Scientist: A loop methionine stands out at this site on the target, a DUF4412 domain-containing protein. Our starting design is a 93-residue minibinder.

Target: MKYITLIIVTLATLFSCSSSEPAINTDSTNKKDFSGKIVYQYDFRDTKSGNNITDQLSGVIGSEQHYFINSNNYKAFDEDGNLVQLYNAESNKYYFPNPNTGKIMEIDASFMMSEIISVTKLEGTETILGKTCKILVVATKTDETTYFYSDEIAVDPSNFSQHKFGGWNEYMKASNGALPLKYILKNEQYTWTSTAVEITRMEIAEEEFVLETILN

Starting binder: DEEEFFRIFMQLKKLLREEDDDEEIEFFQKLFNKLALLANSGDEEAIKEFLEELKEFVENSNNPKVIEYMKRMIEFFKNDPSDFSFLVVFIRR

This is the structural model for those sequences.
């Protein structure tokens, strides 16, 4: 008798507390202060046939990224813990290992390889990791990237206004600083899908984005 | 010599934009993606086929400076394709 009564009261309390979570204010989703880790996993398809070519392209492009960002710096590692990329916002420099030699190379992130011809916000949404994502498309003459993003996971887009490399400034401007939870990059050869499978909020010190600290 | 290639590549990109030739600009963008993949593939047959495609582009170009820079890029890639492996950075996200 005691345990049954206690269980019923406990369940009612938990149900009542969880069901009363108010949608107090959407302004909390516009803080643009995300700091943390996102794990992305890759899938590659042949654009013409639709066949899975992940084994072929993962050896060239990679199979996943462990991506870390504070408000203005980011770094990413592969599944084996090797550095893939590092961006420093103060200098606007992008660092990566030369795949042939292993030495760290740098480029100015103001470098734009492919010109963007359109940025289009689409109607509709997709749910990813329990988050409702908006959709936008960034196109060049040779490829098209469809981005799925939630306003809940965002940084200040002005921090990337000079990051023309990869068209990141245009994406950040259009998404209002939201980080992708998924993208689909399509060109004549392959269709590359990257999907977030884990998001972890954490404080990351600015020192953790310094190349010397990472290489130690 | 990645720095010399990058300088030549930037000059070629600038010249193509000055011409405002959409077909040449589109080919240049496709060229870059193919270079990045081929430099990291080790596929000798695909590299041979791509070199023939580049030679056809040069033969059909009307701009002497574009022809000059394209011929220099072809020579660099033919001599040591692995020098271009770093281009994969431009197709990663």
């Amino acid at each position: 008798m005691k345990y049954i009564t206690l269980i019923i009261v406990t369940l009612a309390t938990l149900f009542s507390c969880s069901s009363s979570e108010p949608a107090i204010n959407t302004d909390s989703t516009n803080k643009k202060d995300f700091s943390g880790k996102i794990v992305y996993q890759y899938d590659f398809r042949d654009t013409k046939s639709g066949n899975n070519i992940t084994d072929q392209l993962s050896g060239v492009i990679g199979s996943e990224q462990h991506y870390f960002i504070n408000s203005n710096n980011y770094k990413a590692f592969d599944e084996d813990g090797n550095l893939v990329q590092l961006y420093n916002a103060e200098s606007n420099k992008y660092y990566f290992p030369n795949p042939n030699t292993g030495k760290i190379m740098e480029i100015d992130a103001s470098f734009m390889m492919s010109e963007i011809i359109s940025v289009t916000k689409l109607e509709g949404t997709e749910t990813i990791l329990g988050k409702t994502c908006k959709i936008l498309v960034v196109a060049t003459k040779t490829d098209e990237t469809t981005y799925f993003y939630s306003d809940e996971i965002a940084v200040d887009p002005s921090n990337f206004s000079q990051h023309k490399f990869g068209g990141w400034n245009e994406y950040m401007k259009a998404s209002n600083g939201a980080l992708p939870l998924k993208y689909i990059l399509k060109n004549e050869q392959y269709t590359w899908t990257s999907t977030a499978v884990e998001i972890t909020r954490m404080e990351i010190a600015e020192e953790e984005f310094v190349l010397e600290t990472i290489l130690n | 010599d990645e720095e010399e290639f990058f300088r030549i590549f930037m000059q070629l990109k600038k010249l193509l934009r000055e011409e405002d030739d959409d077909e040449e600009i589109e080919f240049f963008q496709k060229l870059f993606n193919k270079l990045a993949l081929l430099a990291n593939s080790g596929d000798e047959e695909a590299i041979k086929e791509f070199l023939e495609e580049l030679k056809e582009f040069v033969e059909n170009s009307n701009n002497p400076k574009v022809i000059e820079y394209m011929k220099r890029m072809i020579e660099f890639f033919k001599n040591d394709p692995s020098d271009f492996s770093f281009l994969v950075v431009f197709i990663r996200r």

How does the binder meet that methionine?

Colleague: Target Met113 lies against binder Phe9, Lys13, Phe32 and Phe90, from helices 1, 2 and 5. All the structures and outcomes we discuss are a model's predictions, plausible but untested by experiment.

Scientist: The first round changes binder Lys34 to Gln and Val88 to Met. What happens?

Colleague: Lys34 in helix 2 grazes target Gln189, and Val88 in helix 5 rests on target Val60. The pair scores level with the start, which remains the baseline. In a shifted pose, Gln34 lies against Gln189 and Met88 reaches target Ile61, Tyr190 and Trp192. Contacts lost around Met113 may offset these gains.

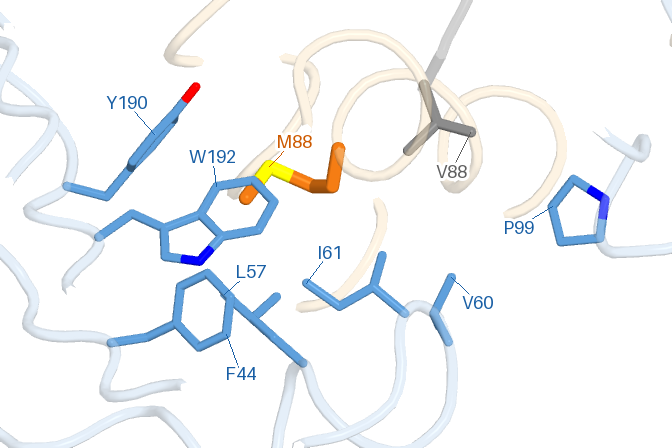
Binder Val88 to Met near target Val60, Ile61, Tyr190 and Trp192, with the old side chain gray, the new one orange and target residues blue. Only one of the repeated predictions is pictured each time, with dashes for its possible hydrogen bonds; the description keeps to bonds found in a majority of the models.

Scientist: What about Ile91 to Asn with Arg93 to Gln?

Colleague: Ile91 touches target Ile61. The terminal Arg93 lies against target Tyr183 and Trp192, its backbone hydrogen-bonding to Gln65 and Gln85. The substitutions are predicted to be harmless, and aren't kept. Asn91 bonds to target Tyr190 and Gln93 to Tyr147, so the tyrosine hydroxyls seem to accommodate polar partners.

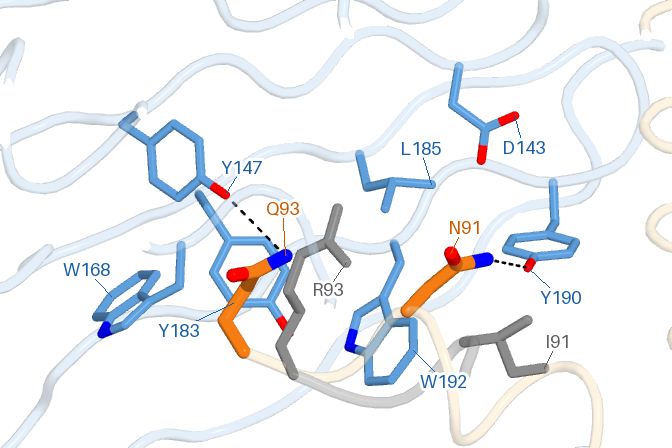
Ile91 to Asn and Arg93 to Gln, near target Tyr147, Tyr183 and Tyr190.

Scientist: And Val88 to Met alone, at that Val60 contact?

Colleague: Predicted binding is essentially unchanged, so valine stays. Methionine reaches target Ile61 and Tyr190 as the pose moves, apparently trading one hydrophobic contact for another.

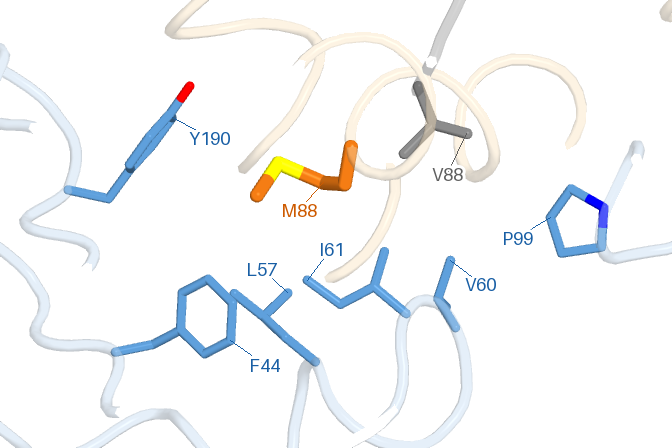
Val88 to Met, near target Val60, Ile61 and Tyr190.

Scientist: Suppose Arg93, beside target Tyr183 and Trp192, goes to Lys?

Colleague: That scores above the start and becomes the baseline. Lysine hydrogen-bonds to target Tyr147 and lies along Tyr183, Leu185 and Trp192. Its slimmer tip may fit better among these rings. Glutamine also bonds to Tyr147 in round two, so that bond alone is an unlikely explanation.

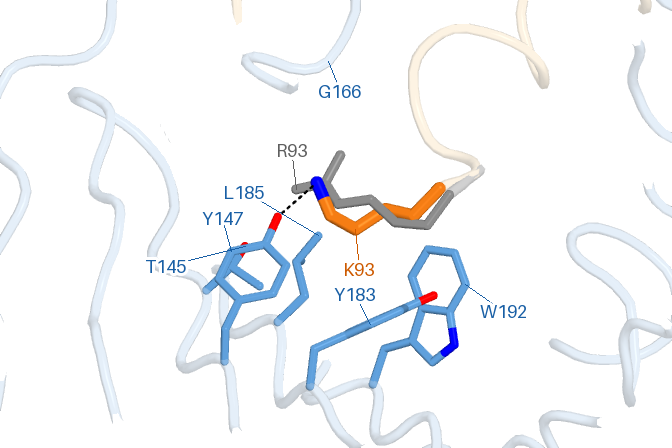
Arg93 to Lys, among target Tyr147, Tyr183, Leu185 and Trp192.

Scientist: How does Leu37 to Ala fare?

Colleague: Leu37, in helix 2, leans on target Tyr190. Trimming it scores about the same, and the baseline stands. Alanine only skims target Gln56, Leu57 and Gln189, but new helix 1 contacts may compensate.

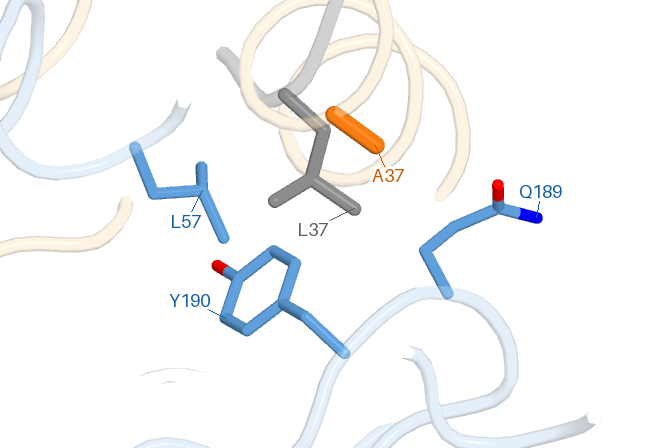
Leu37 to Ala near target Leu57, Gln189 and Tyr190, with the old binder overlaid on the new pose.

Scientist: And Leu37 to Gln with Lys93 to Met?

Colleague: Those replace the Tyr190 contact and the lysine bonded to Tyr147. The result scores far below the baseline, and the model finds no reliable placement for the binder. Without trustworthy contacts, neither substitution can be singled out.

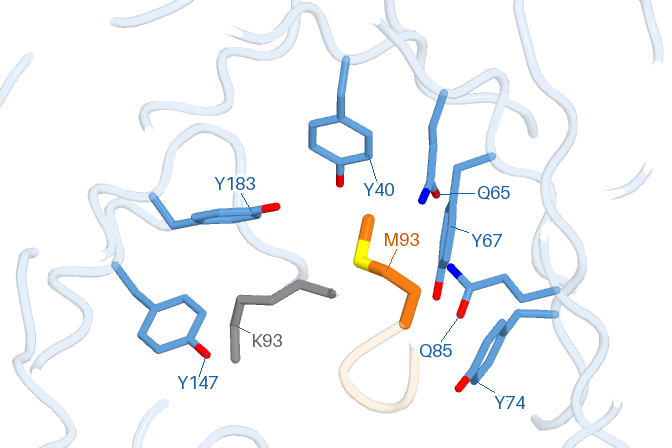
Lys93 to Met near target Gln65, Tyr147 and Tyr183, with the variant overlaid on the earlier pose.

Scientist: What comes of Arg17 to Gln with Val89 to Pro?

Colleague: Arg17 brushes the target's Met113 loop, while Val89 sits against target Tyr94, Phe96 and Phe165. Together the substitutions are predicted to weaken binding. Gln17 bonds to the backbone of target Met112, but Pro89 retains only Phe96. Proline may cost aromatic contacts and strain helix 5, though its effect isn't isolated.

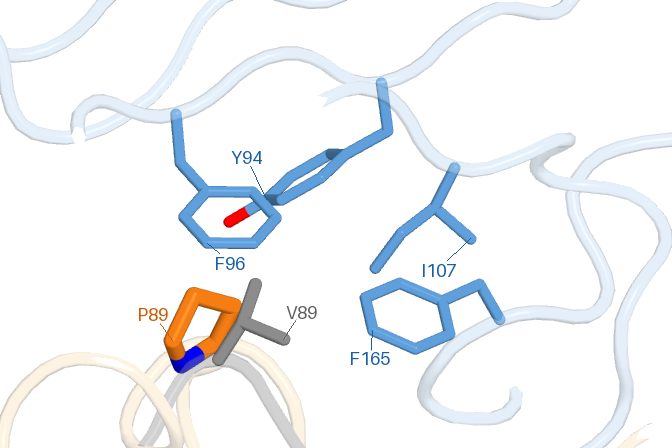
Val89 to Pro, near target Tyr94, Phe96 and Phe165.

Scientist: What about Lys13 to Val with Asn33 to Gln?

Colleague: Lys13 lies against target Phe111 and Met113, and Asn33 hardly reaches target Asn187 and Gln189. This pair is predicted to strengthen binding greatly, and both join the baseline. The pose shifts, with Val13 keeping the same partners and Gln33 hydrogen-bonding to the side chain and backbone of target Thr142. Valine plausibly suits a greasy patch better than charged lysine, and glutamine reaches farther than asparagine, but either or both could be responsible.

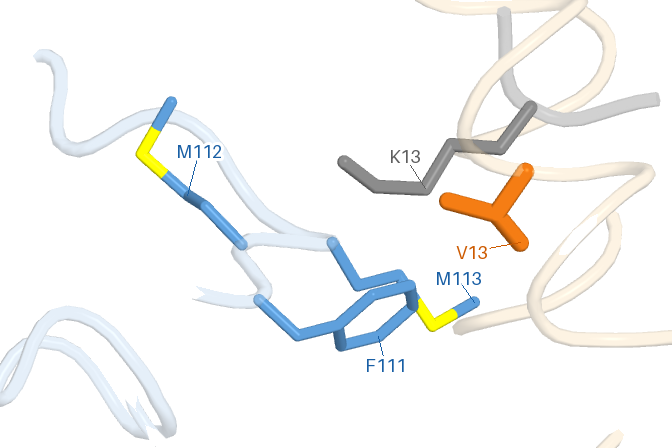
Lys13 to Val, beside target Phe111, Met112 and Met113.

Scientist: How does Lys30 to Arg do?

Colleague: Lys30 touches target Thr142 and forms a salt bridge with Glu188. Arginine scores far below the baseline. It keeps the bridge but leaves Thr142, and some helix 1 contacts disappear, suggesting that shape matters as well as charge.

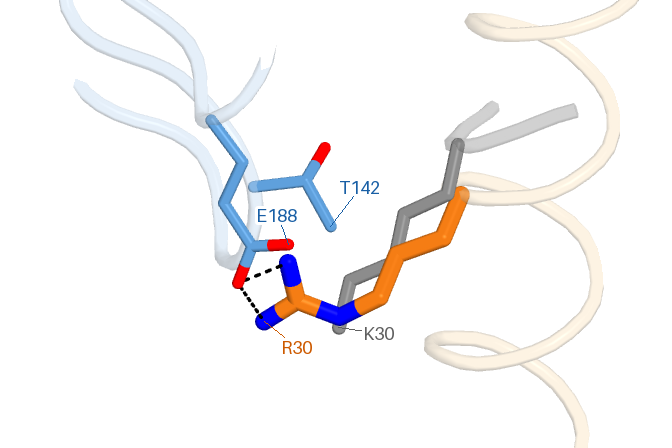
Lys30 to Arg, near target Thr142 and Glu188.

Scientist: And Ser85 to Ala with Phe86 to Leu, in helix 5?

Colleague: Ser85 lightly touches target Val60, Pro99 and Asn100, and Phe86 rests on Pro99. The prediction is neutral, so neither is kept. Ala85 settles on Pro99 and Leu86 meets target Phe96, Asn98 and Met105, perhaps balancing hydrogen bonds lost elsewhere.

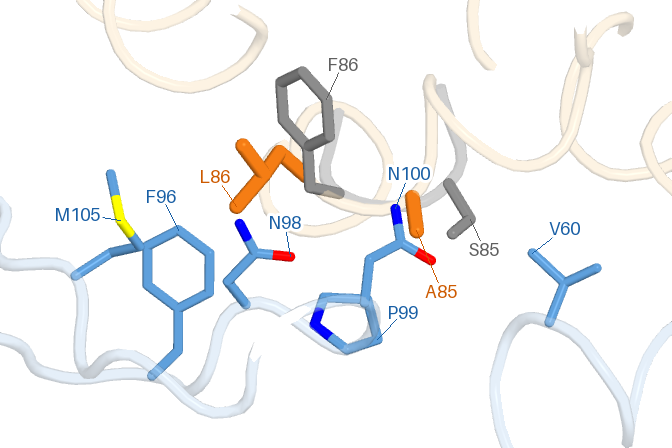
Ser85 to Ala and Phe86 to Leu, near target Phe96, Pro99 and Met105.

Scientist: What does Lys93 to Gln do?

Colleague: Lys93 now contacts target Thr145, Tyr183 and Leu185 and bonds to Tyr147. Glutamine scores on a par with it, and lysine stays. Gln93 lies against Tyr183, Leu185 and Trp192, so neither the charge nor that bond appears essential in this baseline.

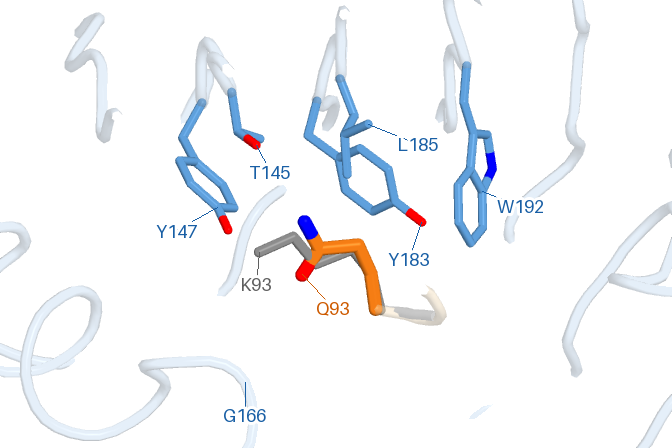
Lys93 to Gln, among target Tyr147, Tyr183, Leu185 and Trp192.

Scientist: And Ser85 to Ala alone, at the edge of target Pro99 and Asn100?

Colleague: It is predicted to be harmful. Alanine again meets Pro99, but helix 1 loses contacts with target Met105, Ile107 and the Met113 backbone. Leu86 may therefore be offsetting a cost in the earlier pair.

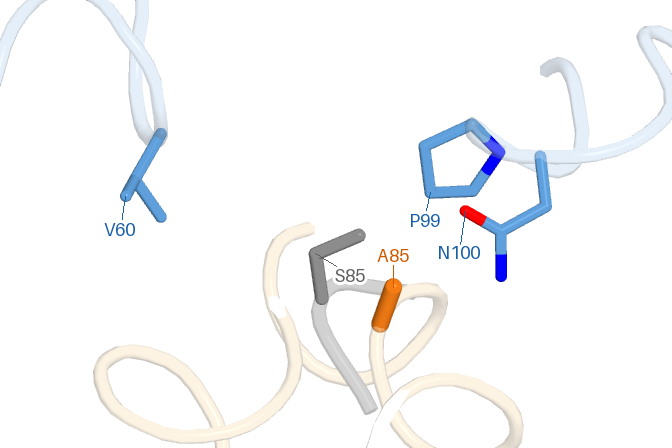
Ser85 to Ala, near target Val60, Pro99 and Asn100.

Scientist: What about Ile91 to Gln?

Colleague: Ile91 now rests on target Tyr190. The swap makes little predicted difference and isn't adopted. Glutamine only grazes that ring and its neighbours, which, with the earlier asparagine, suggests a tolerant position.

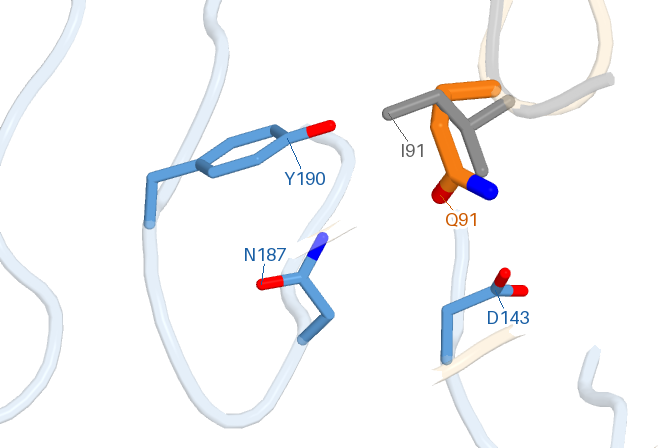
Ile91 to Gln, near target Asp143, Asn187 and Tyr190.

Scientist: How does Lys34 to Ser fare?

Colleague: Lys34 lies along target Gln189. Serine is predicted to weaken binding sharply. It hydrogen-bonds to Gln189, yet the pose moves and helix 1 loses contacts with target Met105, Ile107 and Phe111. Length may matter, since glutamine is tolerated in round one, albeit in a different background.

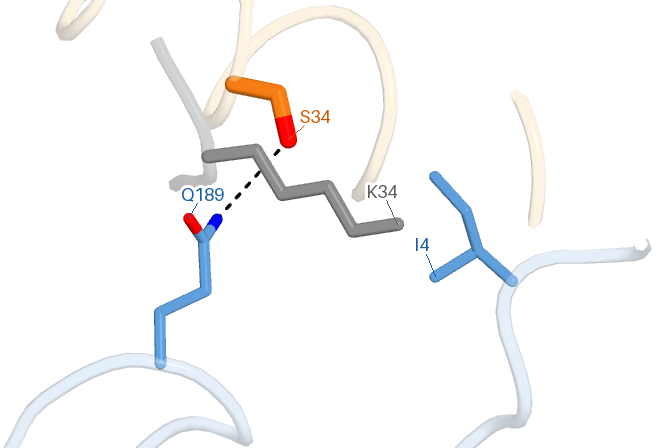
Lys34 to Ser, near target Ile4 and Gln189.

Scientist: And Gln29 to Leu?

Colleague: Gln29 spans target Met113 and Thr142 and hydrogen-bonds to Ser114. Leucine scores far below it. Both packing partners remain, but a nonpolar side chain cannot make the Ser114 bond, which probably helps position helix 2.

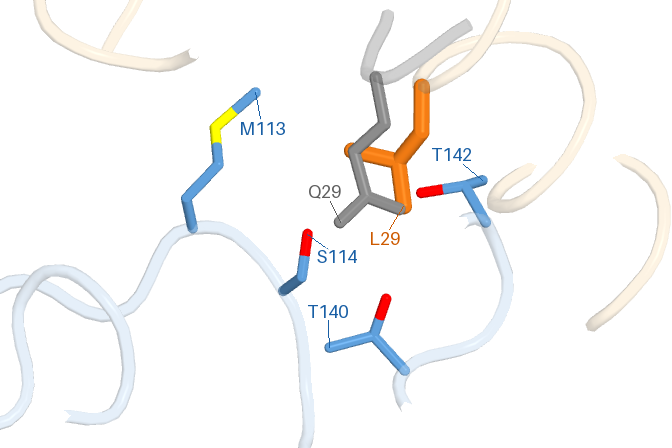
Gln29 to Leu, near target Met113, Ser114 and Thr142.

Scientist: What happens with Phe28 to Tyr?

Colleague: Phe28, in helix 2, just brushes target Met113. Adding the hydroxyl is predicted to be very harmful. Tyrosine makes no lasting target contact, and the local contacts don't explain so large a drop.

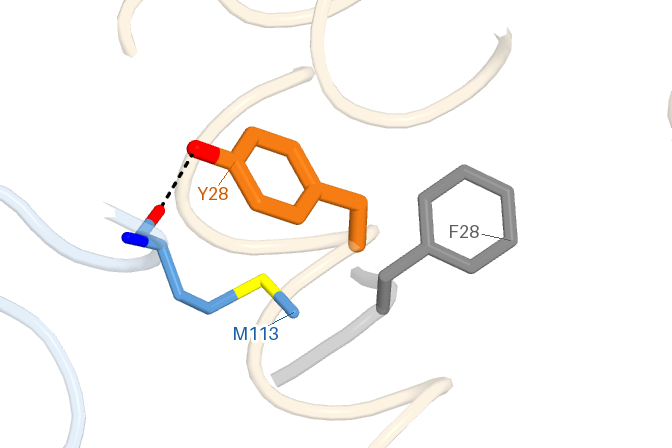
Phe28 to Tyr, near target Met113.

Scientist: Which design comes out best overall?

Colleague: The round eight design, carrying Lys13 to Val, Asn33 to Gln and Arg93 to Lys. It scores far above the start, with a confidently predicted interface.

Final binder: DEEEFFRIFMQLVKLLREEDDDEEIEFFQKLFQKLALLANSGDEEAIKEFLEELKEFVENSNNPKVIEYMKRMIEFFKNDPSDFSFLVVFIRK

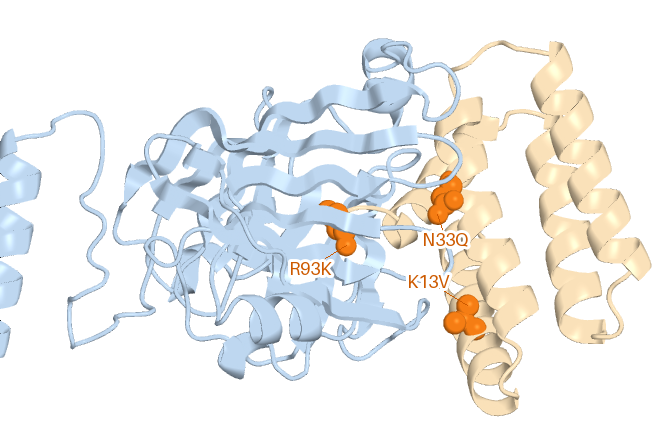
The final complex, with the target pale blue, the binder pale orange and side chains that differ from the start as orange spheres.

Scientist: So what does this target want from a binder?

Colleague: The predictions favor hydrophobic cover for target Phe111 and Met113, supplied by binder Phe9, Met10, Val13, Phe32 and Phe90, with Val89 against the nearby aromatic patch. On helix 2 they favor long polar side chains: Gln29 for target Ser114, Lys30 for Glu188, Gln33 for Thr142 and Lys34 for Gln189. Val13 and Gln33 are supported only as a pair. At binder position 93, lysine or glutamine suits target Tyr183 and Leu185, while positions 88 and 91 allow some variation.

They disfavor tyrosine at binder position 28, leucine at 29, arginine at 30, serine at 34 and alanine alone at 85, along with the pairs Gln17 with Pro89 and Gln37 with Met93. Several of these keep or gain a local contact while helix 1 loses others, so judge each substitution across the whole interface.